Biochemist: The target is a class D beta-lactamase from Staphylococcus, from a family of enzymes that hydrolyse beta-lactam antibiotics. Where does our binder, a nanobody, sit?

Structural biologist: On the target's C-terminal helix and the neighbouring strands and loops. Every structure and outcome here is predicted, and none is measured.

Biochemist: Numbering runs sequentially along each chain, with no antibody scheme, and all mutations are in the binder.

Target: VMYSMKKDKYYIYNEKESRKRYSPDSTYKIYLAMFGLDRHIISDKNSRMSWNHKHYPFDAWNKEQDLNTAMQNSVNWYFERISNQIPKNYTAAQLKQLNYGNENLGSYKSYWMEDSLKISNLEQVIVFKNMMEQNNHFSKKAKNQLSSSLLIKKNEKYELYGKTGTGIVNGKYNNGWFVGYVITNHDKYYFSTHLSDEKASGENAKLINEKILKEMGVLNGQ

Starting design, our first lead: EVQLVESGGGLVQPGGSLRLSCAASGRTDGILVMGWFRQAPGKGRELVASIIGDNGLTYYPDSVEGRFTISRDNAKRMVYLQMNSLRAEDTAVYYCAALVLGRGATVKSYWGQGTQVTVSS

The predicted pose of the binder on its target:
Amino acid sequence: VMYSMKKDKYYIYNEKESRKRYSPDSTYKIYLAMFGLDRHIISDKNSRMSWNHKHYPFDAWNKEQDLNTAMQNSVNWYFERISNQIPKNYTAAQLKQLNYGNENLGSYKSYWMEDSLKISNLEQVIVFKNMMEQNNHFSKKAKNQLSSSLLIKKNEKYELYGKTGTGIVNGKYNNGWFVGYVITNHDKYYFSTHLSDEKASGENAKLINEKILKEMGVLNGQ
Amino acid sequence: EVQLVESGGGLVQPGGSLRLSCAASGRTDGILVMGWFRQAPGKGRELVASIIGDNGLTYYPDSVEGRFTISRDNAKRMVYLQMNSLRAEDTAVYYCAALVLGRGATVKSYWGQGTQVTVSS
Repeated sequence: VMYSMKKDKYYIYNEKESRKRYSPDSTYKIYLAMFGLDRHIISDKNSRMSWNHKHYPFDAWNKEQDLNTAMQNSVNWYFERISNQIPKNYTAAQLKQLNYGNENLGSYKSYWMEDSLKISNLEQVIVFKNMMEQNNHFSKKAKNQLSSSLLIKKNEKYELYGKTGTGIVNGKYNNGWFVGYVITNHDKYYFSTHLSDEKASGENAKLINEKILKEMGVLNGQ
Repeated sequence: EVQLVESGGGLVQPGGSLRLSCAASGRTDGILVMGWFRQAPGKGRELVASIIGDNGLTYYPDSVEGRFTISRDNAKRMVYLQMNSLRAEDTAVYYCAALVLGRGATVKSYWGQGTQVTVSS
């Protein structure tokens, strides 16, 4: 799914599949970061969290984090710590206001990681675009901090922002996401690419999305 | 597999117009992006237009913006390139291309054989 800000239009591949809801996995970290900023659990001046010395299988997780490093390395313990400081009723109100998928928080424990919370590919684009672009209670400063944490690549032709998500069910990759936006000299595009078949990883969703943007000429300035 | 066949090329005077057509056949349900590329002698292929979706999100490089228009007819499985205000530097072989989603999260580009456009007085 792709949205053009200049044209105010959505472009959908596989309309029926784009409306099916899946776990957002690590793409929900976009919203955990925004809620953490809104509640002042983290700020532009202080987003650091000390590592609790629990050994994780990824070296990048086994140290102090800030919002940028946690987002770039998808550091689960950082966002779980944010979630643990957010009351369930606050999250429920935010998801309702955002129209975030099924809005189902379940037991309110890691509900975004192959659990109760589900969202469609079309909803990922609508919700993210509306959260970032509409006048709402999220401050401009919070939106700028979130965008900084999502930056993937910047050059003279474009700025690419996004977050991958990968779900494993029964030992197989079957839920892959890449959600984000790209700013060019001519337009701003919000996008989400979702995979639900073999090799459905967030990395593969990102690769496919980048190829689409390239074939459209967005990444090359052509 | 997707097969692409271009038509509508030819000789035209500067300032003239041509309309290129691309017929898509085969397994077209996986097509993500359709586009037109051109290749002048001794140069690489360059994108001149792309289109995604039924109502068409389009992109054009500065060299053709305002002169070229891509459109599609999904019922006929056709993609068109309307080329107006043609210049000598538009002389090239024009290729239709499709980016297609395959099984196992793979993507593959398919190309037509090309149609010659010559702009000469």

Describe the predicted binding consequence of Leu32 to Gln with Leu99 to Tyr.

Structural biologist: A large decline. Both leucines, in CDR1 and CDR3, pack against target Ile212, and the variant has no reliable pose. More polar side chains may suit that hydrophobic spot poorly.

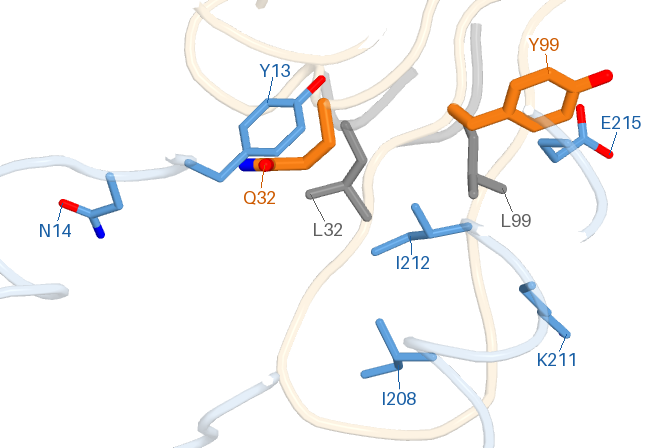
Leu32 to Gln and Leu99 to Tyr, overlaid on the earlier pose near target Tyr13 and Ile212, with old side chains gray, new ones orange and target residues blue. Here and below, any dashes link polar atoms that lie close in one sampled model; only those that persist from model to model count as bonds in the text.

Biochemist: Is Leu99 to Phe with Val107 to Ala predicted to bind worse than the current lead?

Structural biologist: Yes, worse. Phe99 keeps the leucine's contacts with target Lys211, Ile212 and Glu215, but Ala107 loses the valine's hold on target Ile208 and Lys211. Alanine is probably too short, though either mutation could contribute.

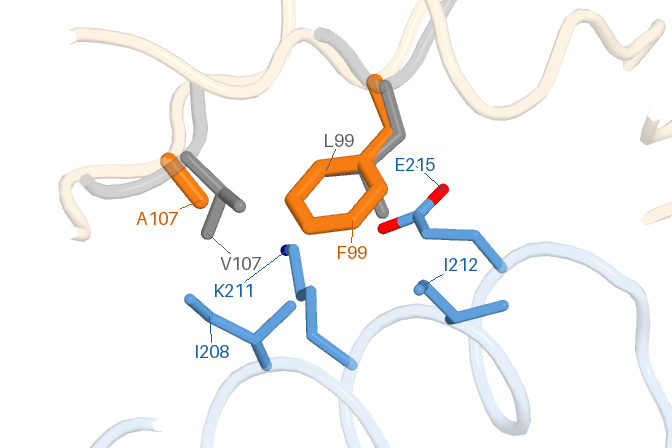
Leu99 to Phe and Val107 to Ala beside target Ile208, Lys211, Ile212 and Glu215.

Biochemist: Do Gly53 to Arg, Leu57 to Ala and Gly104 to Gln disrupt the modelled association?

Structural biologist: Yes, severely, leaving no dependable pose. Alanine gives up most of the side chain with which Leu57, in CDR2, covers target Lys7, Tyr11 and Met216. The glycines only graze the target and may lack room for larger residues.

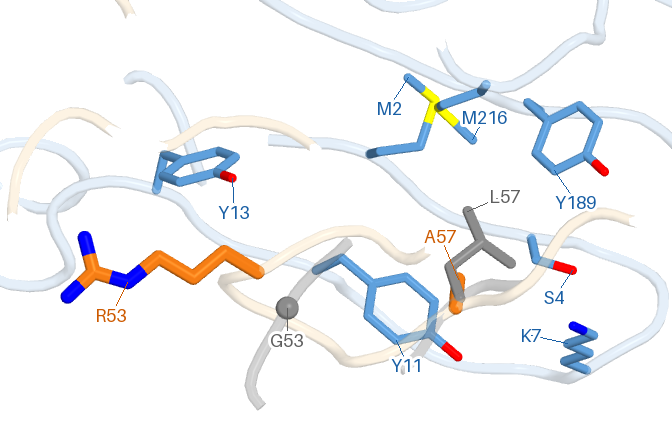
Leu57 to Ala and Gly53 to Arg, overlaid on the earlier pose near target Lys7, Tyr11 and Met216.

Biochemist: What is the expected impact of Leu57 to Val and Ala105 to Leu on binding strength?

Structural biologist: It decreases. Leu105 turns a light touch into packing on target Leu195, Asp197, Lys199 and Ala200. However, the shorter Val57 trades target Lys7 and Met216 for Lys9, and binder Ser50 also loses Met216. Those losses may outweigh the gain.

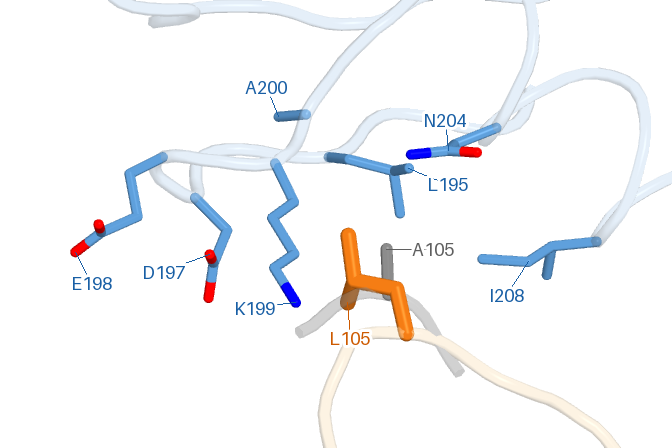
Ala105 to Leu near target Leu195, Asp197, Lys199 and Ala200.

Biochemist: How would you sum up the prediction for Leu32 to Ile with Asn55 to Pro?

Structural biologist: An improvement, and this becomes the current lead. Ile32 keeps target Ile212 while losing Tyr13. Pro55 packs on target Tyr11, which the asparagine only brushed. Proline suits an aromatic neighbour and may steady CDR2, but neither mutation is tested alone.

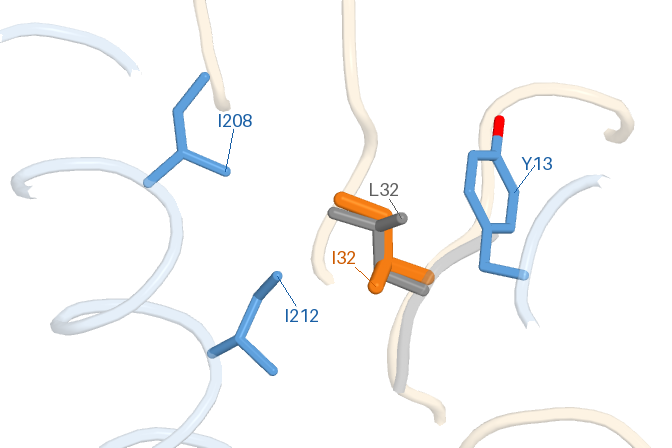
Leu32 to Ile beside target Tyr13, Ile208 and Ile212.

Biochemist: Is the variant with Asp29 to Val, Pro55 to Gln and Tyr59 to Gln a worse predicted binder?

Structural biologist: Yes, far worse. Val29 keeps the backbone hydrogen bond to target Tyr13. Gln55 exchanges packing on target Tyr11 for a hydrogen bond to Glu15, and Gln59 leaves target Gly217 and Val218 to bond with Tyr189. Binder Ser50 and Leu57 lose packing too, which exposed hydrogen bonds may not repay.

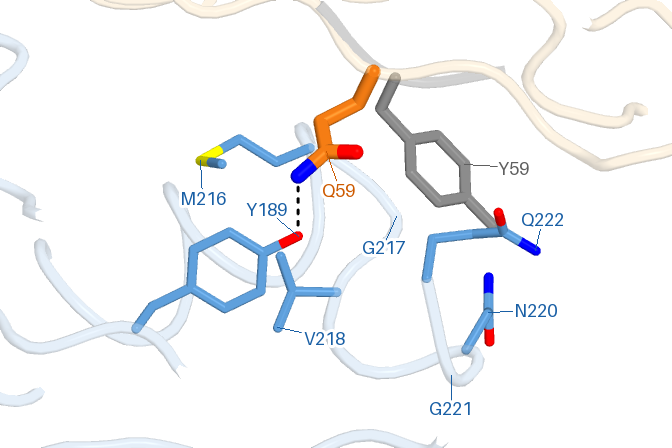
Tyr59 to Gln near target Tyr189, Gly217 and Val218.

Biochemist: Should we expect Ser50 to Met, Gly53 to Tyr and Leu57 to Phe to disrupt association?

Structural biologist: Yes, badly, and the pose becomes uncertain. Ser50 hydrogen-bonds to the backbone of target Met216, which methionine's side chain cannot do. All three replacements are bulkier, so they may crowd CDR2 against target Tyr11 and Met216.

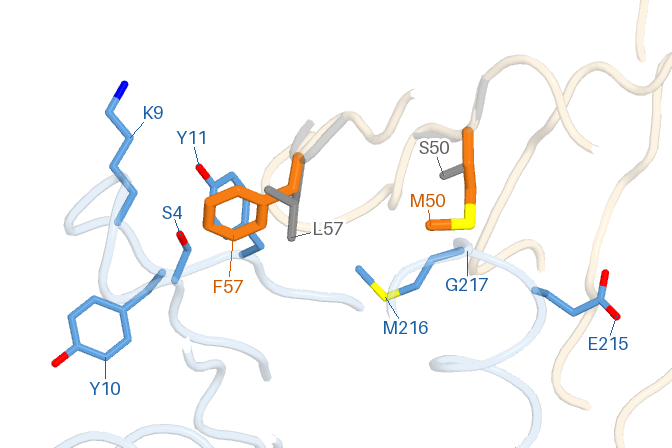
Leu57 to Phe and Ser50 to Met, overlaid on the earlier pose near target Tyr11 and Met216.

Biochemist: What do Pro55 to Asp and Leu99 to Tyr do to computed binding strength?

Structural biologist: It falls sharply, with no trustworthy placement. A charge replaces the ring lying on target Tyr11, and a large aromatic replaces the leucine on the target helix. Either could be responsible.

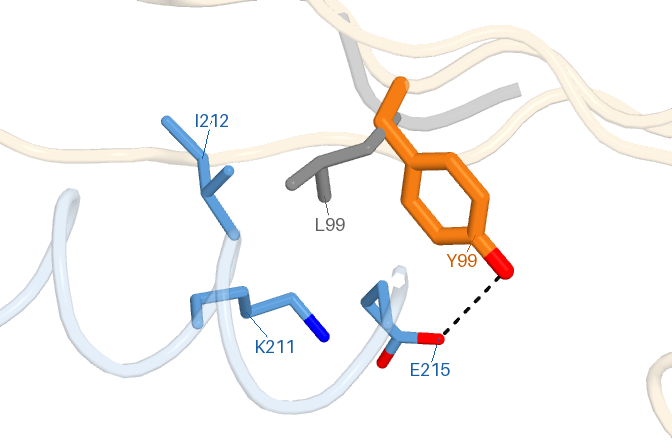
Leu99 to Tyr with target Lys211, Ile212 and Glu215.

Biochemist: Describe the predicted consequence of Pro55 to Asn, Gly56 to Phe and Gly104 to Glu.

Structural biologist: A steep decline, without a credible pose. Besides removing the proline from target Tyr11, this replaces glycines whose flexibility the loops may need. Glu104 could also be repelled by nearby target Glu198.

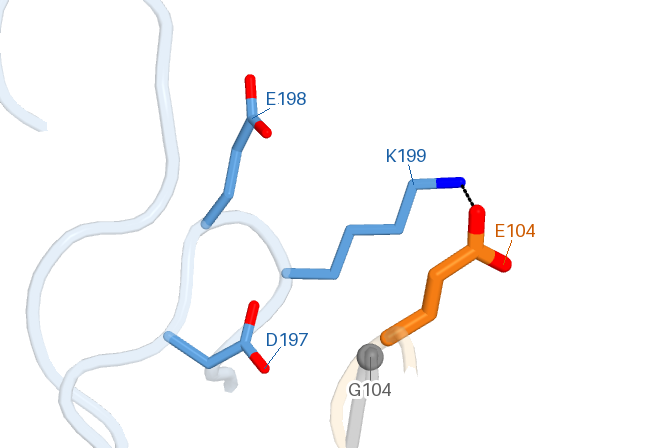
Gly104 to Glu near target Asp197, Glu198 and Lys199.

Biochemist: Does Tyr59 to Asn with Ser109 to Thr bind worse in the prediction?

Structural biologist: No, better, so both carry forward. Asn59 leaves target Gly217 and Val218 to hydrogen-bond with Tyr189, and framework Asp62 gains a bond to target His186. Thr109, like the serine, only skims the helix. The new polar contacts may help, although Gln59 also reached Tyr189 in a variant that fared poorly.

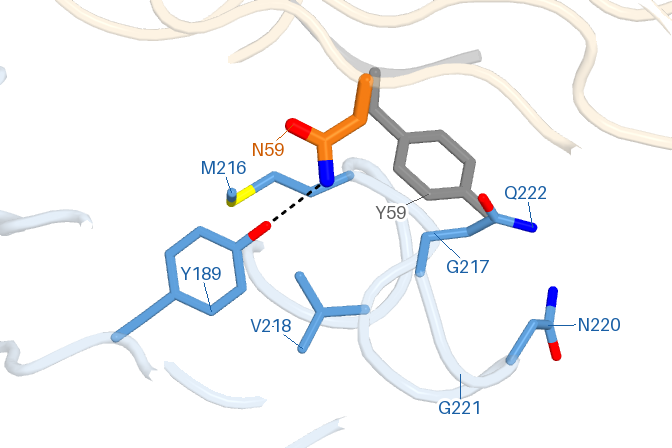
Tyr59 to Asn near target Tyr189, Met216 and Gly217.

Biochemist: Do Asp29 to Tyr and Ser50 to Phe disrupt the predicted association?

Structural biologist: Yes, severely, and no clear pose emerges. Asp29 bonds to target Tyr13 through its backbone, which tyrosine could in principle retain. I suspect Phe50 more, since it puts a large ring where a small hydroxyl meets target Met216.

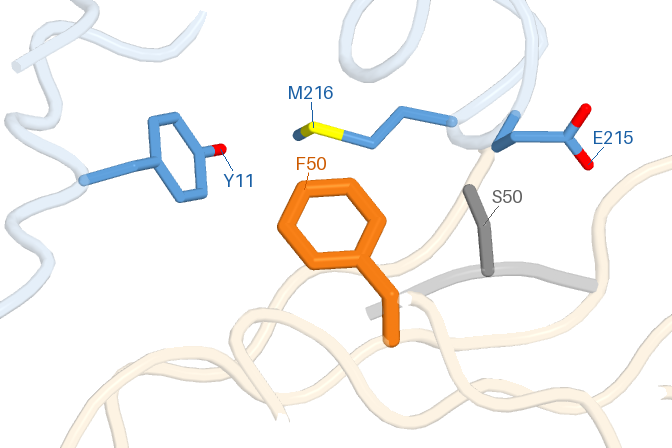
Ser50 to Phe beside target Tyr11, Glu215 and Met216.

Biochemist: How should Ile31 to Val, Thr58 to Leu and Leu99 to Tyr affect binding strength?

Structural biologist: It is predicted to decrease. Position 31 still grazes target Tyr13, while Leu58 loses a faint contact with target Lys7. Tyr99 hydrogen-bonds to target Glu215 but trades Ile212 for Met216. Binder Leu57 loses Lys7 and Asn59 loses Tyr189, suggesting an unfavorable shift across the interface.

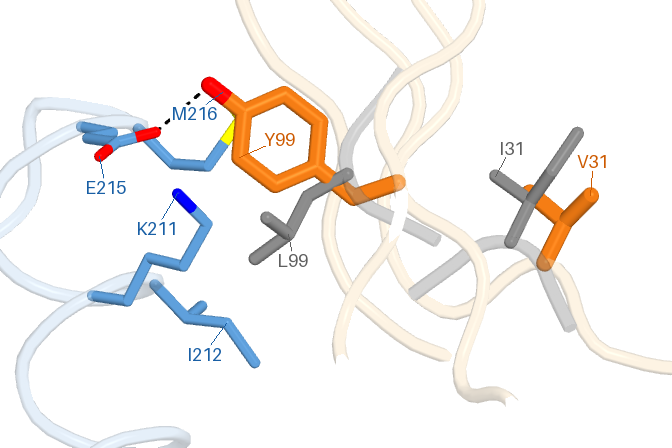
Leu99 to Tyr and Ile31 to Val, with target Lys211, Ile212, Glu215 and Met216.

Biochemist: In brief, what is predicted for Gly53 to Ile with Gly56 to Tyr?

Structural biologist: A large decline, with the pose unresolved. Both glycines lie lightly against target Tyr11. Added side chains may clash there or strain the CDR2 turn.

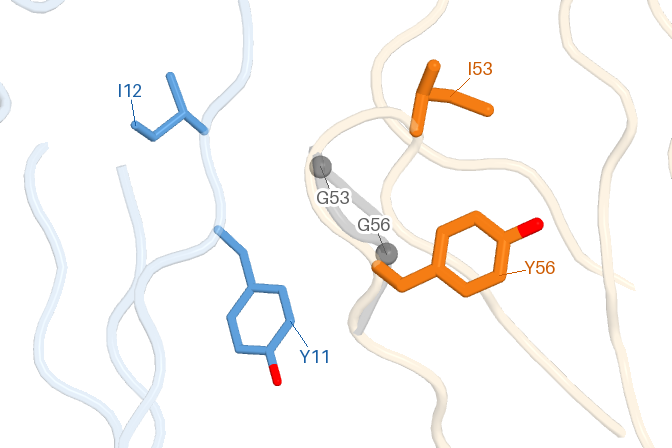
Gly53 to Ile and Gly56 to Tyr, overlaid on the earlier pose near target Tyr11 and Ile12.

Biochemist: Is Leu99 to Tyr with Gly104 to Arg expected to bind worse than the current lead?

Structural biologist: Yes, much worse. Tyr99 retains the leucine's partners, and Arg104 forms a salt bridge with target Glu198, which the glycine only brushed. Binder Val33 loses target Ile212, but the contacts don't explain so large a drop.

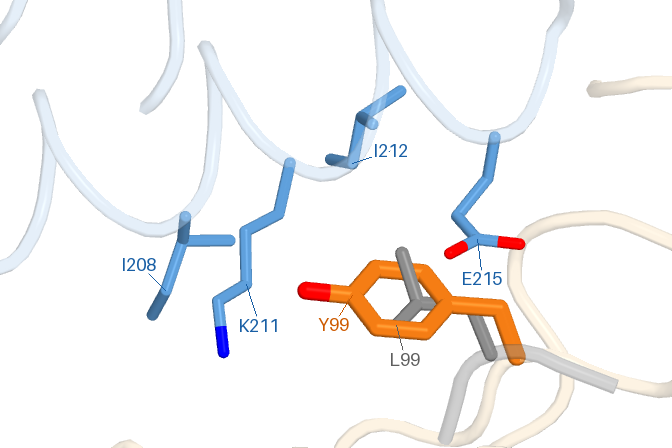
Leu99 to Tyr beside target Ile208, Lys211, Ile212 and Glu215.

Biochemist: Do Asp54 to Ala and Gly56 to Trp disrupt association in the model?

Structural biologist: Yes, strongly. Ala54 keeps the backbone hydrogen bond to target Ile12, and Trp56 touches target Tyr11 as lightly as the glycine does. With contacts unchanged, the cause is unclear, though loop strain is possible.

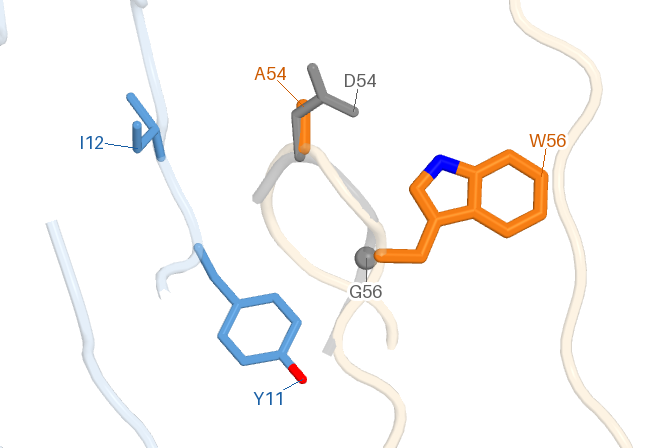
Asp54 to Ala and Gly56 to Trp beside target Tyr11 and Ile12.

Biochemist: What is the predicted impact of Ile52 to Leu, Asp54 to Asn and Gly102 to Leu?

Structural biologist: Binding strength increases, making this the current lead. Leu52 keeps target Met216 and adds Met2. Binder Leu57 also gains Met2 and framework Leu47 gains Met216, though Val33 loses target Ile212. Asn54 preserves the backbone bond to target Ile12, and position 102 still makes no steady contact. Fuller hydrophobic packing around the methionines is a plausible reason.

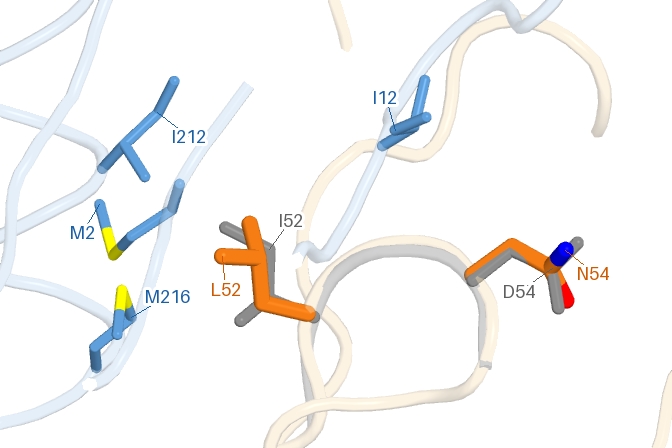
Ile52 to Leu and Asp54 to Asn near target Met2, Ile12 and Met216.

Biochemist: Describe the predicted consequence of Gly30 to Asp, Asn54 to Phe and Leu99 to Glu.

Structural biologist: A large decline, in a different pose. Asp30 loses the glycine's light touch on target Tyr13. Phe54 leaves target Ile12 for Lys88 and Tyr108, and Glu99 leaves the helix to pair with target Arg39. A carboxylate probably fits poorly beside target Ile212 and Glu215.

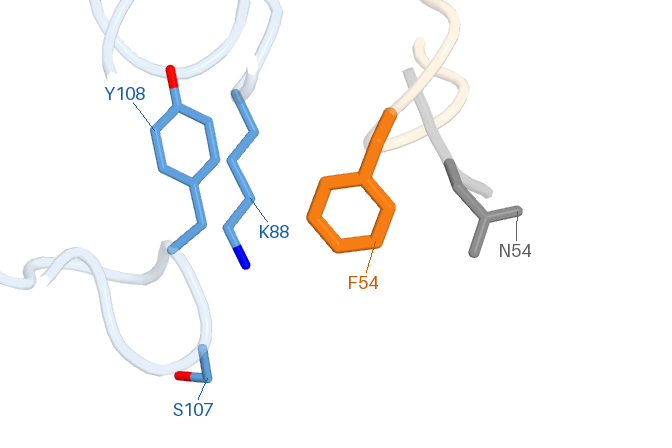
Asn54 to Phe near target Lys88, Ser107 and Tyr108, with the old binder overlaid on the new pose.

Biochemist: Which design is best overall?

Structural biologist: The one combining Ile32, Leu52, Asn54, Pro55, Asn59, Leu102 and Thr109. It is predicted to bind far better than the start, with a confidently modelled interface.

Final design: EVQLVESGGGLVQPGGSLRLSCAASGRTDGIIVMGWFRQAPGKGRELVASILGNPGLTNYPDSVEGRFTISRDNAKRMVYLQMNSLRAEDTAVYYCAALVLLRGATVKTYWGQGTQVTVSS

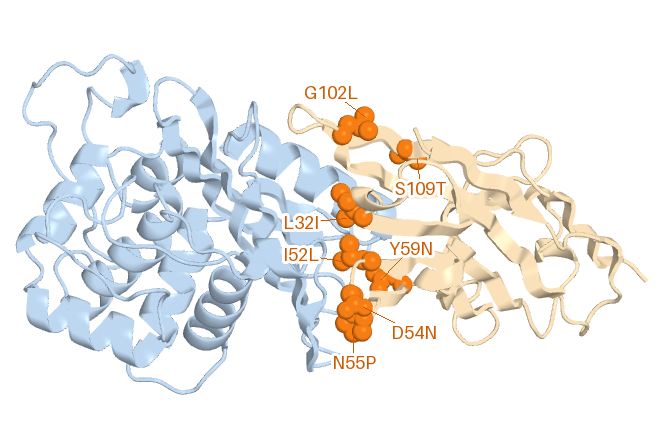
The whole final complex, with the target pale blue, the binder pale orange and side chains that differ from the start as orange spheres.

Biochemist: So what does this target want from a binder?

Structural biologist: Mutations always come in groups here, so individual preferences are inferences. The predictions favor medium-sized aliphatic side chains: binder Ile32, Leu99 and Val107 along the target helix from Ile208 to Glu215, and Leu52 and Leu57 over target Met2 and Met216. They also favor Pro55 against target Tyr11, a small Ser50 bonding to the backbone of target Met216, and Asn59 reaching target Tyr189. Binder positions 29 and 54 contribute backbone bonds to target Tyr13 and Ile12.

The predictions argue against bulk at binder position 50, shortening Leu57 or Val107, aromatic or charged residues at 99, and replacing Gly53, Gly56 or Gly104. They favor keeping the close hydrophobic fit over trading it for a new hydrogen bond or salt bridge.